Client: The target is the DUF4114 domain-containing protein from Pedobacter sp.

Target sequence: MKNYKFCLLLLPFALSSCKKPAKETSTPIEFPTTSYTYLGAYDDQGKPILLEKDVISASLNDNIKATLPEHINITTTHPEFIKDADLVITTKSDVYITFVSERTGFSNSIGYYMYKTGSPPVKPADIQNVNFIFPNASSNDGGTLMSGDKVKLGTFDPGVSIGFVLLNNGWDKVAKVVNKNAPHFCSAKVLNPEDNIQLKPHTILFNYSAENKVMIGFEDTDRSLPECDDDFNDEVIYATFVAK

Starting minibinder: MSPERLARLARRARTMTPRLVIFPFGQIQVYLSGPDPETGQPRSYGYQLDSRIATDEERAVVDRVARRYEAARAQ

Folding the sequences together gives this model.
């Protein structure tokens, strides 16, 4: 009870003693056996130190605005984009992830995990390691990631697949680390907490073929909640590949 | 958060339905849902605060939201 005049705010009473009817959050899915690493060094704002820059073209910006408008439920306009956003490596490639935008009030963290193509994780225990790409995928409220900031994930052989995980409000700006206990939302719908299978997807995936970019949009909130607007633009990134 | 963003939170929280999530170590999320007070359109908003570094103004707004949320849960 540090500086609050309302001394009950932080007591367990608010967290443990009441259960709301009908509109409670989904039961969280925990990742207790997963280890967490960082792809590279990052600064005090959670921005990767080793960055490249893409220029986000006017045509791509126009495409994103038309495709992922704020406050528009994508399930009605582009239901065909709602799918697992896992990447399949079919040719030995350098893989890059570029930050495009965020439209969220949260400092989310974005990581990836790898698996053998054809053997996807179906439960948290199947994911042994998550490697954080963007410890703080935010450009405001203490975040300094900028549109076009690009990170090389590595060089991947055919037969590898890459999944993504968003940790909602995962960046701890006081401790300057990712809070691994933050809610996890994965590119693979089976790993997501919603009881209603139609609400489990937390990613959209579509191609911007003019520039060979694989676009990925995230919903960072439990989709069973009335606070979720299903616009899937809370984080927008793209993947690019350079054949080796 | 910016003064503008905190002012928007405070205005929206007067009428929109709040929910709080309190993380270990003092991180706080505020969710608001329902009709936007300026447009009447159904909207959803999320805000983050951190009690370890919150300003007095941020604390006052969060305390008011918390009272509304706790009152709704006690019914």
């Amino acid at each position: 009870m540090k500086n609050y005049k309302f001394c009950l705010l932080l007591l367990p009473f608010a967290l443990s003693s009441c259960k709301k009817p009908a509109k409670e959050t989904s039961t969280p899915i925990e990742f207790p056996t997963t280890s967490y690493t960082y792809l590279g060094a990052y600064d005090d704002q959670g921005k990767p130190i080793l960055l490249e820059k893409d220029v986000i073209s006017a045509s791509l910006n126009d495409n994103i605005k038309a495709t992922l408008p704020e406050h528009i439920n994508i399930t009605t306009t582009h239901p065909e984009f709602i799918k697992d956003a896992d990447l399949v490596i079919t040719t030995k490639s350098d893989v890059y992830i570029t930050f495009v935008s965020e439209r969220t009030g949260f400092s989310n963290s974005i990581g990836y995990y790898m698996y053998k193509t054809g053997s996807p994780p179906v439960k948290p225990a199947d994911i042994q390691n998550v490697n954080f790409i963007f410890p703080n995928a935010s450009s405001n409220d203490g975040g300094t990631l900028m549109s076009g900031d690009k990170v090389k994930l590595g060089t991947f052989d055919p037969g590898v697949s890459i999944g993504f995980v968003l940790l909602n409000n995962g960046w701890d700006k006081v401790a300057k680390v990712v809070n691994k206990n933050a809610p996890h939302f994965c590119s693979a719908k089976v790993l997501n907490p919603e009881d209603n299978i139609q609400l489990k997807p937390h990613t959209i995936l579509f191609n911007y073929s003019a520039e060979n970019k694989v676009m990925i949009g995230f919903e960072d909130t439990d989709r069973s909640l009335p606070e979720c607007d299903d616009d899937f633009n809370d984080e927008v990134i793209y993947a690019t590949f350079v054949a080796k | 958060m910016s003064p503008e963003r905190l002012a928007r939170l405070a205005r929206r929280a007067r009428t929109m339905t709040p929910r709080l999530v309190i993380f270990p170590f003092g991180q706080i999320q505020v969710y608001l849902s329902g009709p936007d007070p300026e447009t009447g359109q159904p909207r959803s908003y999320g805000y983050q605060l951190d009690s370890r570094i919150a300003t007095d103004e941020e604390r006052a707004v969060v305390d008011r939201v918390a009272r509304r949320y706790e009152a709704a849960r006690a019914q």

Consultant: All structures and binding outcomes discussed here are computed rather than measured.

Client: What does Y47N do, in the binder's third strand?

Consultant: It is predicted to be severely damaging against the starting design, our reference. Tyr47 only grazes the target's Gly105 and Phe106, yet the mutant has no reliable binding pose. Such light contact explains little; the ring may support the binder's own fold.

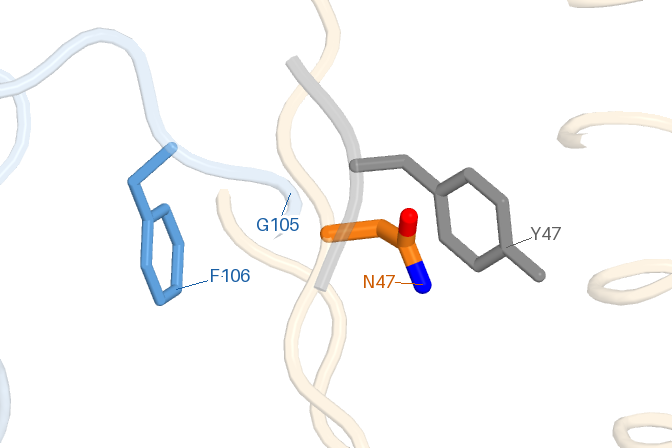
Y47N beside target Gly105 and Phe106, with the old side chain gray, the new one orange and target residues blue. These views use one predicted model apiece and draw its polar contacts as dashes; some don't hold up in repeat predictions, and the text doesn't count them.

Client: And R43K, in a loop?

Consultant: Heavy damage is predicted. Arg43 rests against the target's His71, and with lysine the complex becomes uncertain. The charge is preserved, so arginine's reach or flat guanidinium group may be what matters.

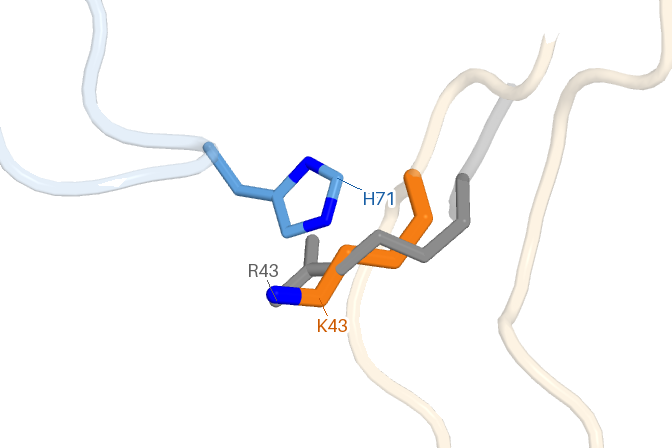
R43K with target His71.

Client: What about R5N, in the first helix?

Consultant: This is predicted to be very damaging. Arg5 forms a salt bridge with the target's Asp141, which short, neutral asparagine cannot reproduce. That may be why no dependable pose emerges.

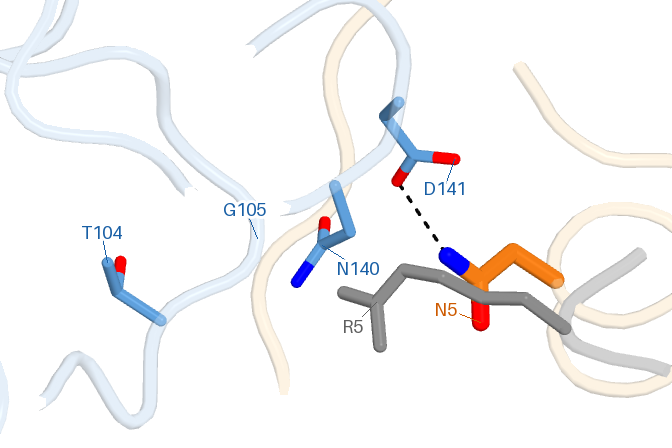
R5N near target Thr104, Gly105, Asn140 and Asp141.

Client: How does P18F fare, in the first strand?

Consultant: It is predicted to be damaging, though less drastically. Neither proline nor phenylalanine keeps steady contact with the target, but the binder shifts and its Phe23 leaves the target's Pro183. The effect seems indirect, perhaps through the loss of proline's backbone constraint.

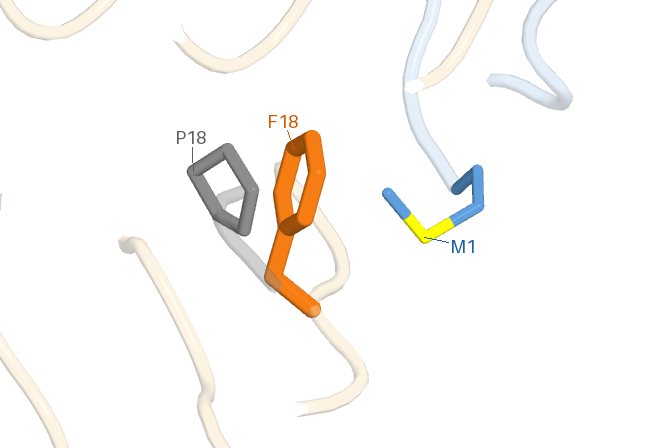
P18F with target Met1.

Client: What happens with Q27L, in the second strand?

Consultant: The prediction is a strongly damaging change. Gln27 hydrogen-bonds to the backbone of the target's Asn169 and Trp171. Leucine's side chain cannot form such bonds, and the mutant has no convincing placement.

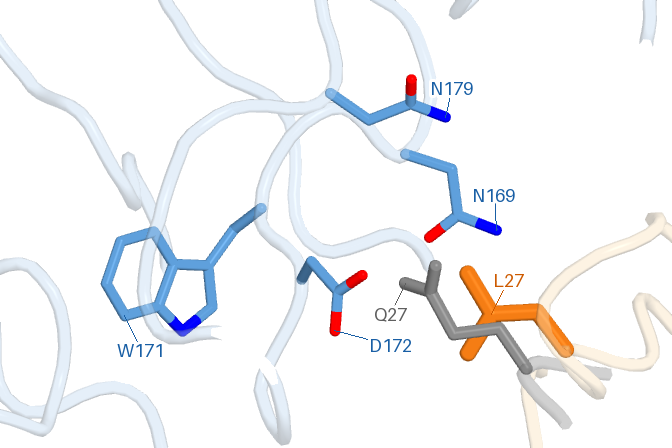
Q27L among target Asn169, Trp171, Asp172 and Asn179.

Client: And Q27H?

Consultant: It too is predicted to be severely damaging, with no trustworthy pose. Histidine can hydrogen-bond, but its ring presumably cannot meet the target backbone as glutamine's flexible amide does.

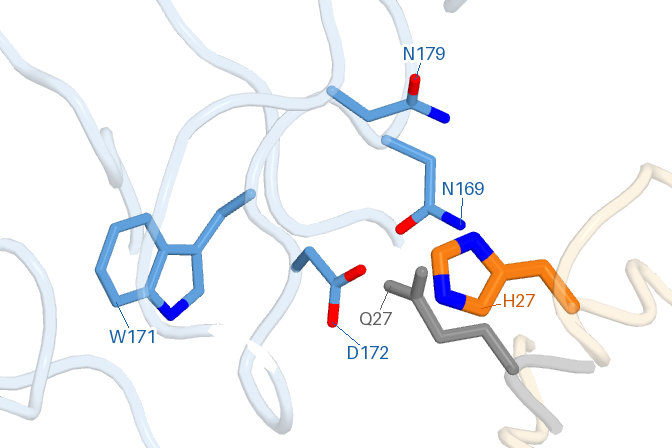
Q27H with target Asn169, Trp171, Asp172 and Asn179.

Client: What about Q27W?

Consultant: Again, heavy damage is predicted. Tryptophan offers more surface and a hydrogen-bond donor, yet the complex is unresolved. Bulk appears to be no substitute for glutamine's backbone bonds.

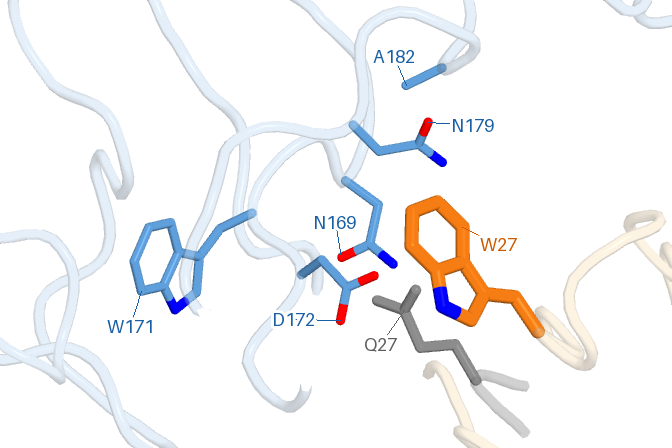
Q27W near target Asn169, Trp171, Asp172, Asn179 and Ala182.

Client: What does R52E do, in the loop after the third strand?

Consultant: It is predicted to be highly damaging. Arg52 pairs with the target's Asp172 and leans on Val174. Glutamate would turn that attraction into repulsion, and no reliable pose remains.

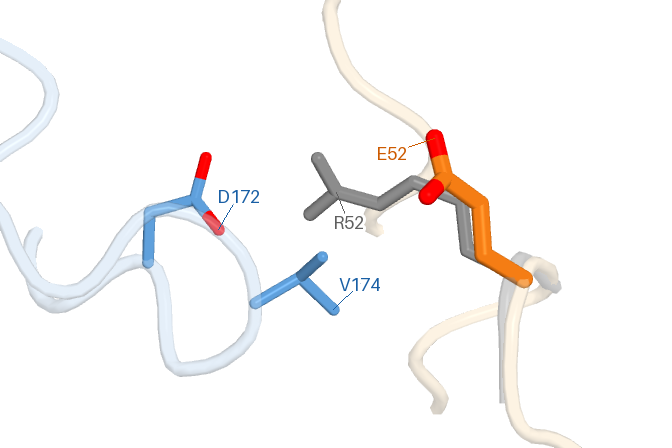
R52E laid onto the earlier design's pose, with target Asp172 and Val174.

Client: And next door, I53W?

Consultant: That change is predicted to be very damaging. Ile53 fits against the target's Lys173 and Val174, whereas the mutant cannot be placed with confidence. Tryptophan may be too large there.

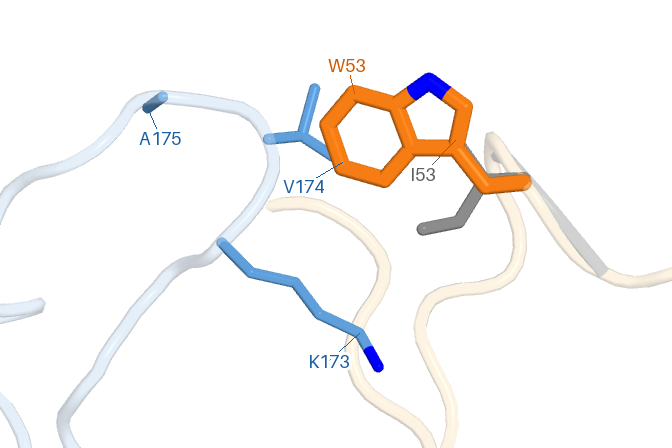
I53W laid onto the earlier design's pose, with target Lys173, Val174 and Ala175.

Client: How about A72R, in the second helix?

Consultant: It is predicted to be advantageous, and this mutant becomes the reference. The pose shifts, but neither alanine nor arginine touches the target consistently, so the contacts leave the gain unexplained.

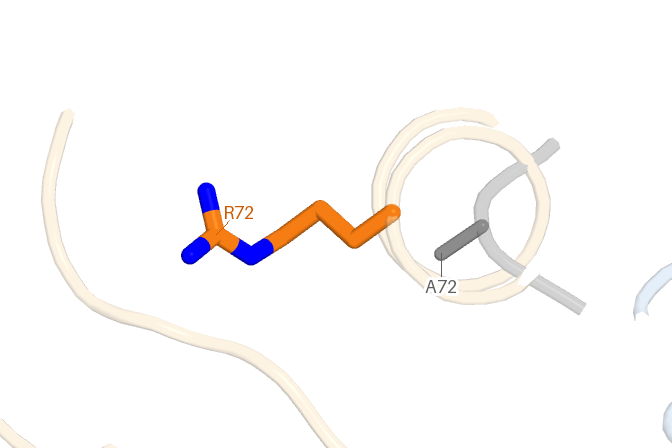
A72R, with no target residue close enough to be drawn.

Client: What does S33R do, in the second strand?

Consultant: It is predicted to be highly advantageous. Ser33 simply lies against the target's Glu227. In an adjusted pose, arginine keeps that contact, adds a salt bridge to the same residue and reaches Pro226. A long, positive side chain seems well matched to this acidic loop. The reference now carries A72R and S33R.

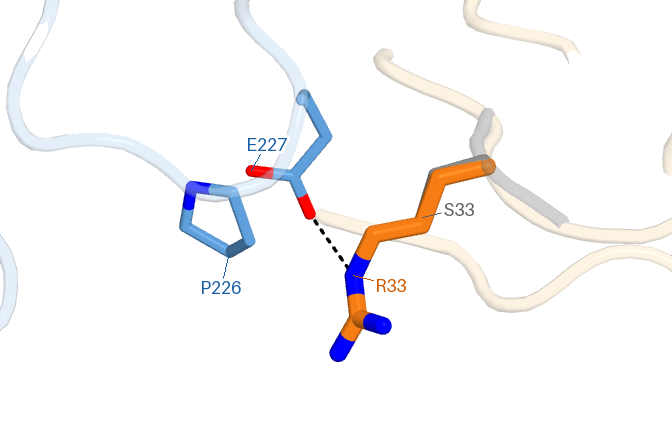
S33R with target Pro226 and Glu227.

Client: And R52S on that reference?

Consultant: Severe damage is predicted, and the pose is uncertain. Serine brings no repulsion, but gives up the salt bridge to the target's Asp172 and probably the Val174 contact. Taken with R52E, this suggests that arginine contributes actively and that merely avoiding negative charge is insufficient.

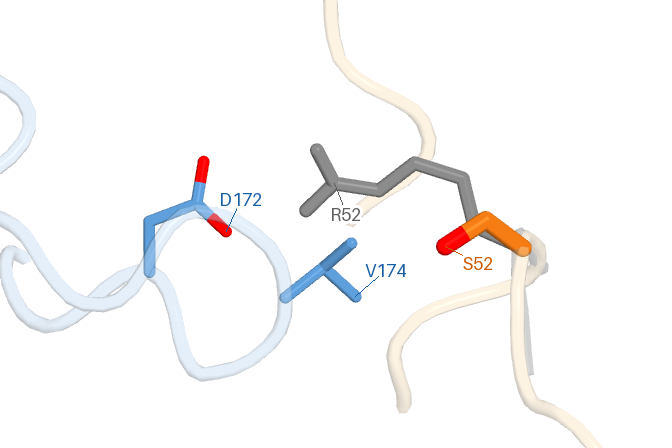
R52S laid onto the earlier design's pose, with target Asp172 and Val174.

Client: What about Q27K?

Consultant: It is predicted to be strongly damaging, leaving no credible pose. Lysine is long and donates hydrogen bonds, but cannot accept them. All four replacements point to a need for the shape and bonding pattern of glutamine's amide against the target's Asn169 and Trp171 backbone.

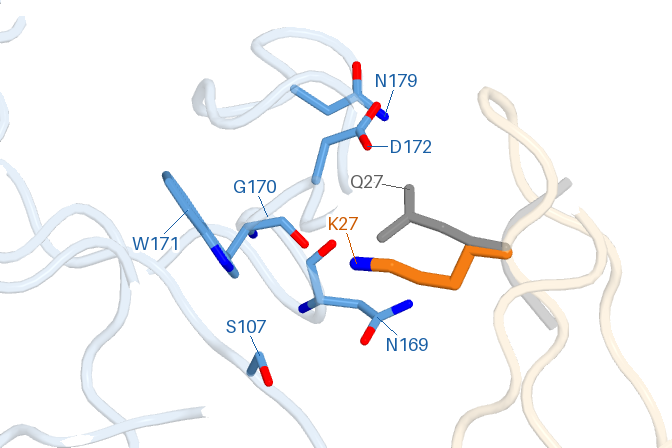
Q27K laid onto the earlier design's pose, with target Asn169, Gly170, Trp171 and Asp172.

Client: How does Q48N fare, in the third strand?

Consultant: This change is predicted to be very damaging. Gln48 sits against the target's Phe106 and Ser107, hydrogen-bonding to both the backbone and side chain of the serine. Asn48 keeps Phe106, bonds to Asn169 and forms a backbone-to-backbone bond with Gly105, but loses Ser107. The binder moves, and its Phe23 loses a contact with the target's Asn169. The shorter amide apparently finds partners only in a less favorable arrangement.

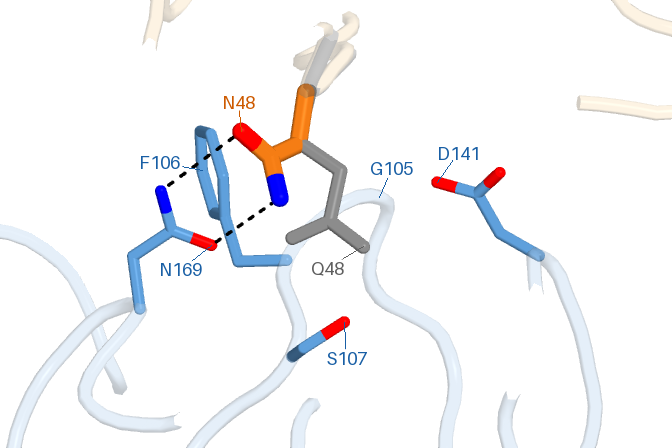
Q48N with the old binder laid onto the new pose, near target Gly105, Phe106, Ser107 and Asn169.

Client: And S44D, in the same strand?

Consultant: The prediction is heavily damaging. Ser44 nestles against the target's Glu227 and hydrogen-bonds to its backbone. Aspartate would bring negative charge to an already acidic loop, a plausible reason why the mutant finds no settled pose.

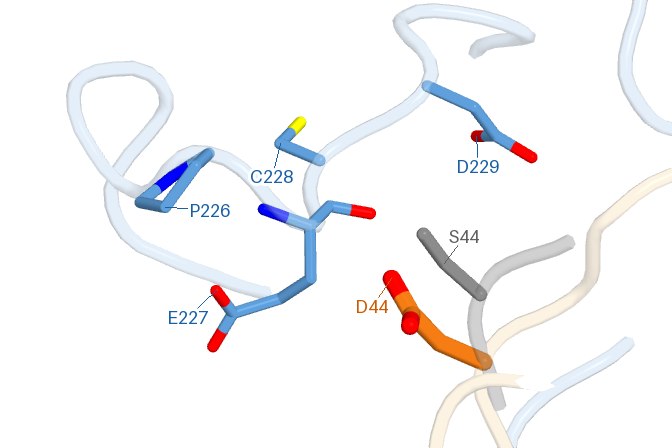
S44D beside target Pro226, Glu227, Cys228 and Asp229.

Client: What does F25W do, in the loop between the first two strands?

Consultant: It is predicted to be advantageous. Phe25 merely brushes the target's Asn179, while tryptophan covers Asn179, Asn181 and Ala182. As the pose shifts, the binder's Gln29 and Gln48 gain hydrogen bonds to the target's Asn169, although Phe23 loses contact with it. The larger ring probably fills surface that phenylalanine leaves unused. F25W joins the reference.

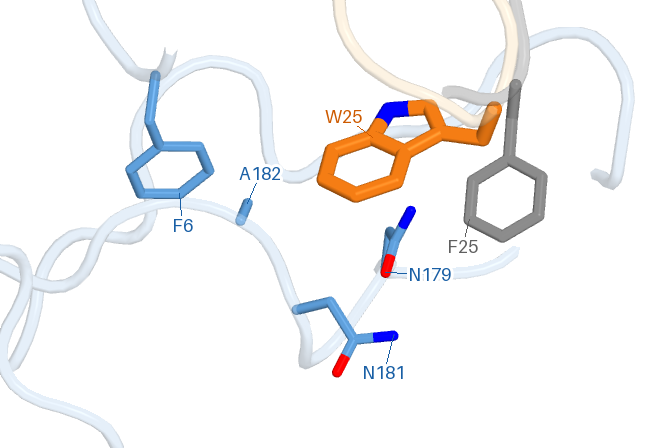
F25W with target Phe6, Asn179, Asn181 and Ala182.

Client: And F23E, in the first strand?

Consultant: It is predicted to be severely damaging. Phe23 stacks against the target's Pro183, whereas glutamate makes no lasting contact. The binder shifts, its Trp25 leaves the target's Ala182, and its Gln29 loses hydrogen bonds to Asn168 and Asn169. The nonpolar contact seems to hold these neighbors in position.

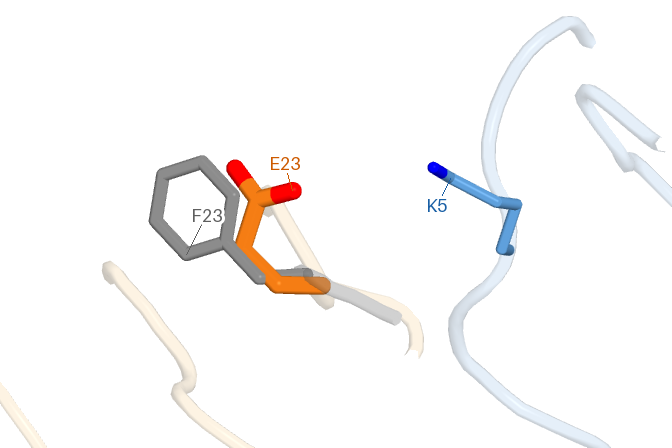
F23E with the old binder laid onto the new pose, near target Lys5.

Client: Which design is best overall?

Consultant: The one combining A72R, S33R and F25W. It is predicted to bind far better than the start, with a confidently modelled interface.

Final sequence: MSPERLARLARRARTMTPRLVIFPWGQIQVYLRGPDPETGQPRSYGYQLDSRIATDEERAVVDRVARRYEARRAQ

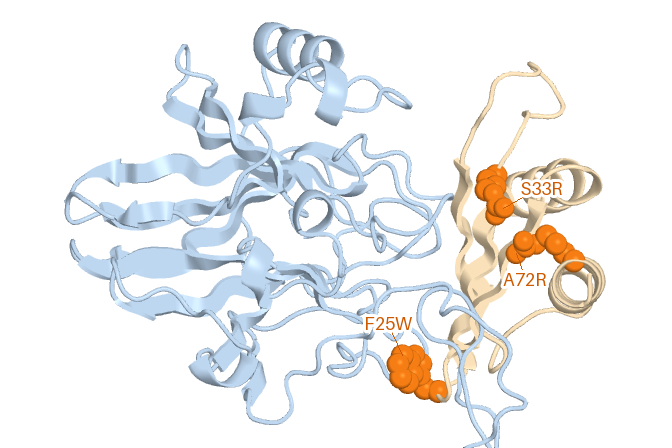
The final complex, with the target pale blue, the binder pale orange and side chains that differ from the start as orange spheres.

Client: So what does this target want from a binder?

Consultant: The predictions favor arginines facing its acidic residues: binder Arg5 at Asp141, Arg52 at Asp172 and Arg33 at Glu227. Binder Arg19 also pairs with Glu24 and Glu227, though no mutant tests it. Arginine is preferred over lysine at position 43, against the target's His71.

They favor glutamine at binder positions 27 and 48, bonding to the target's Asn169 and Trp171 backbone and to Ser107, respectively. Binder Gln29 and Tyr31, both untested, add packing on the target's Phe106. Elsewhere the preferred side chains match the available surface: binder Phe23 on Pro183, a broad Trp25 over Asn179, Asn181 and Ala182, a compact Ile53 at Lys173 and Val174, and a small, neutral Ser44 at Glu227. Binder Pro18, Tyr47 and Arg72 are favored despite little or no direct contact.

The predictions argue against negative charge at binder positions 23, 44 and 52, extra bulk at 53, and assuming that similar residues are interchangeable, since both R43K and Q48N are predicted to be very damaging.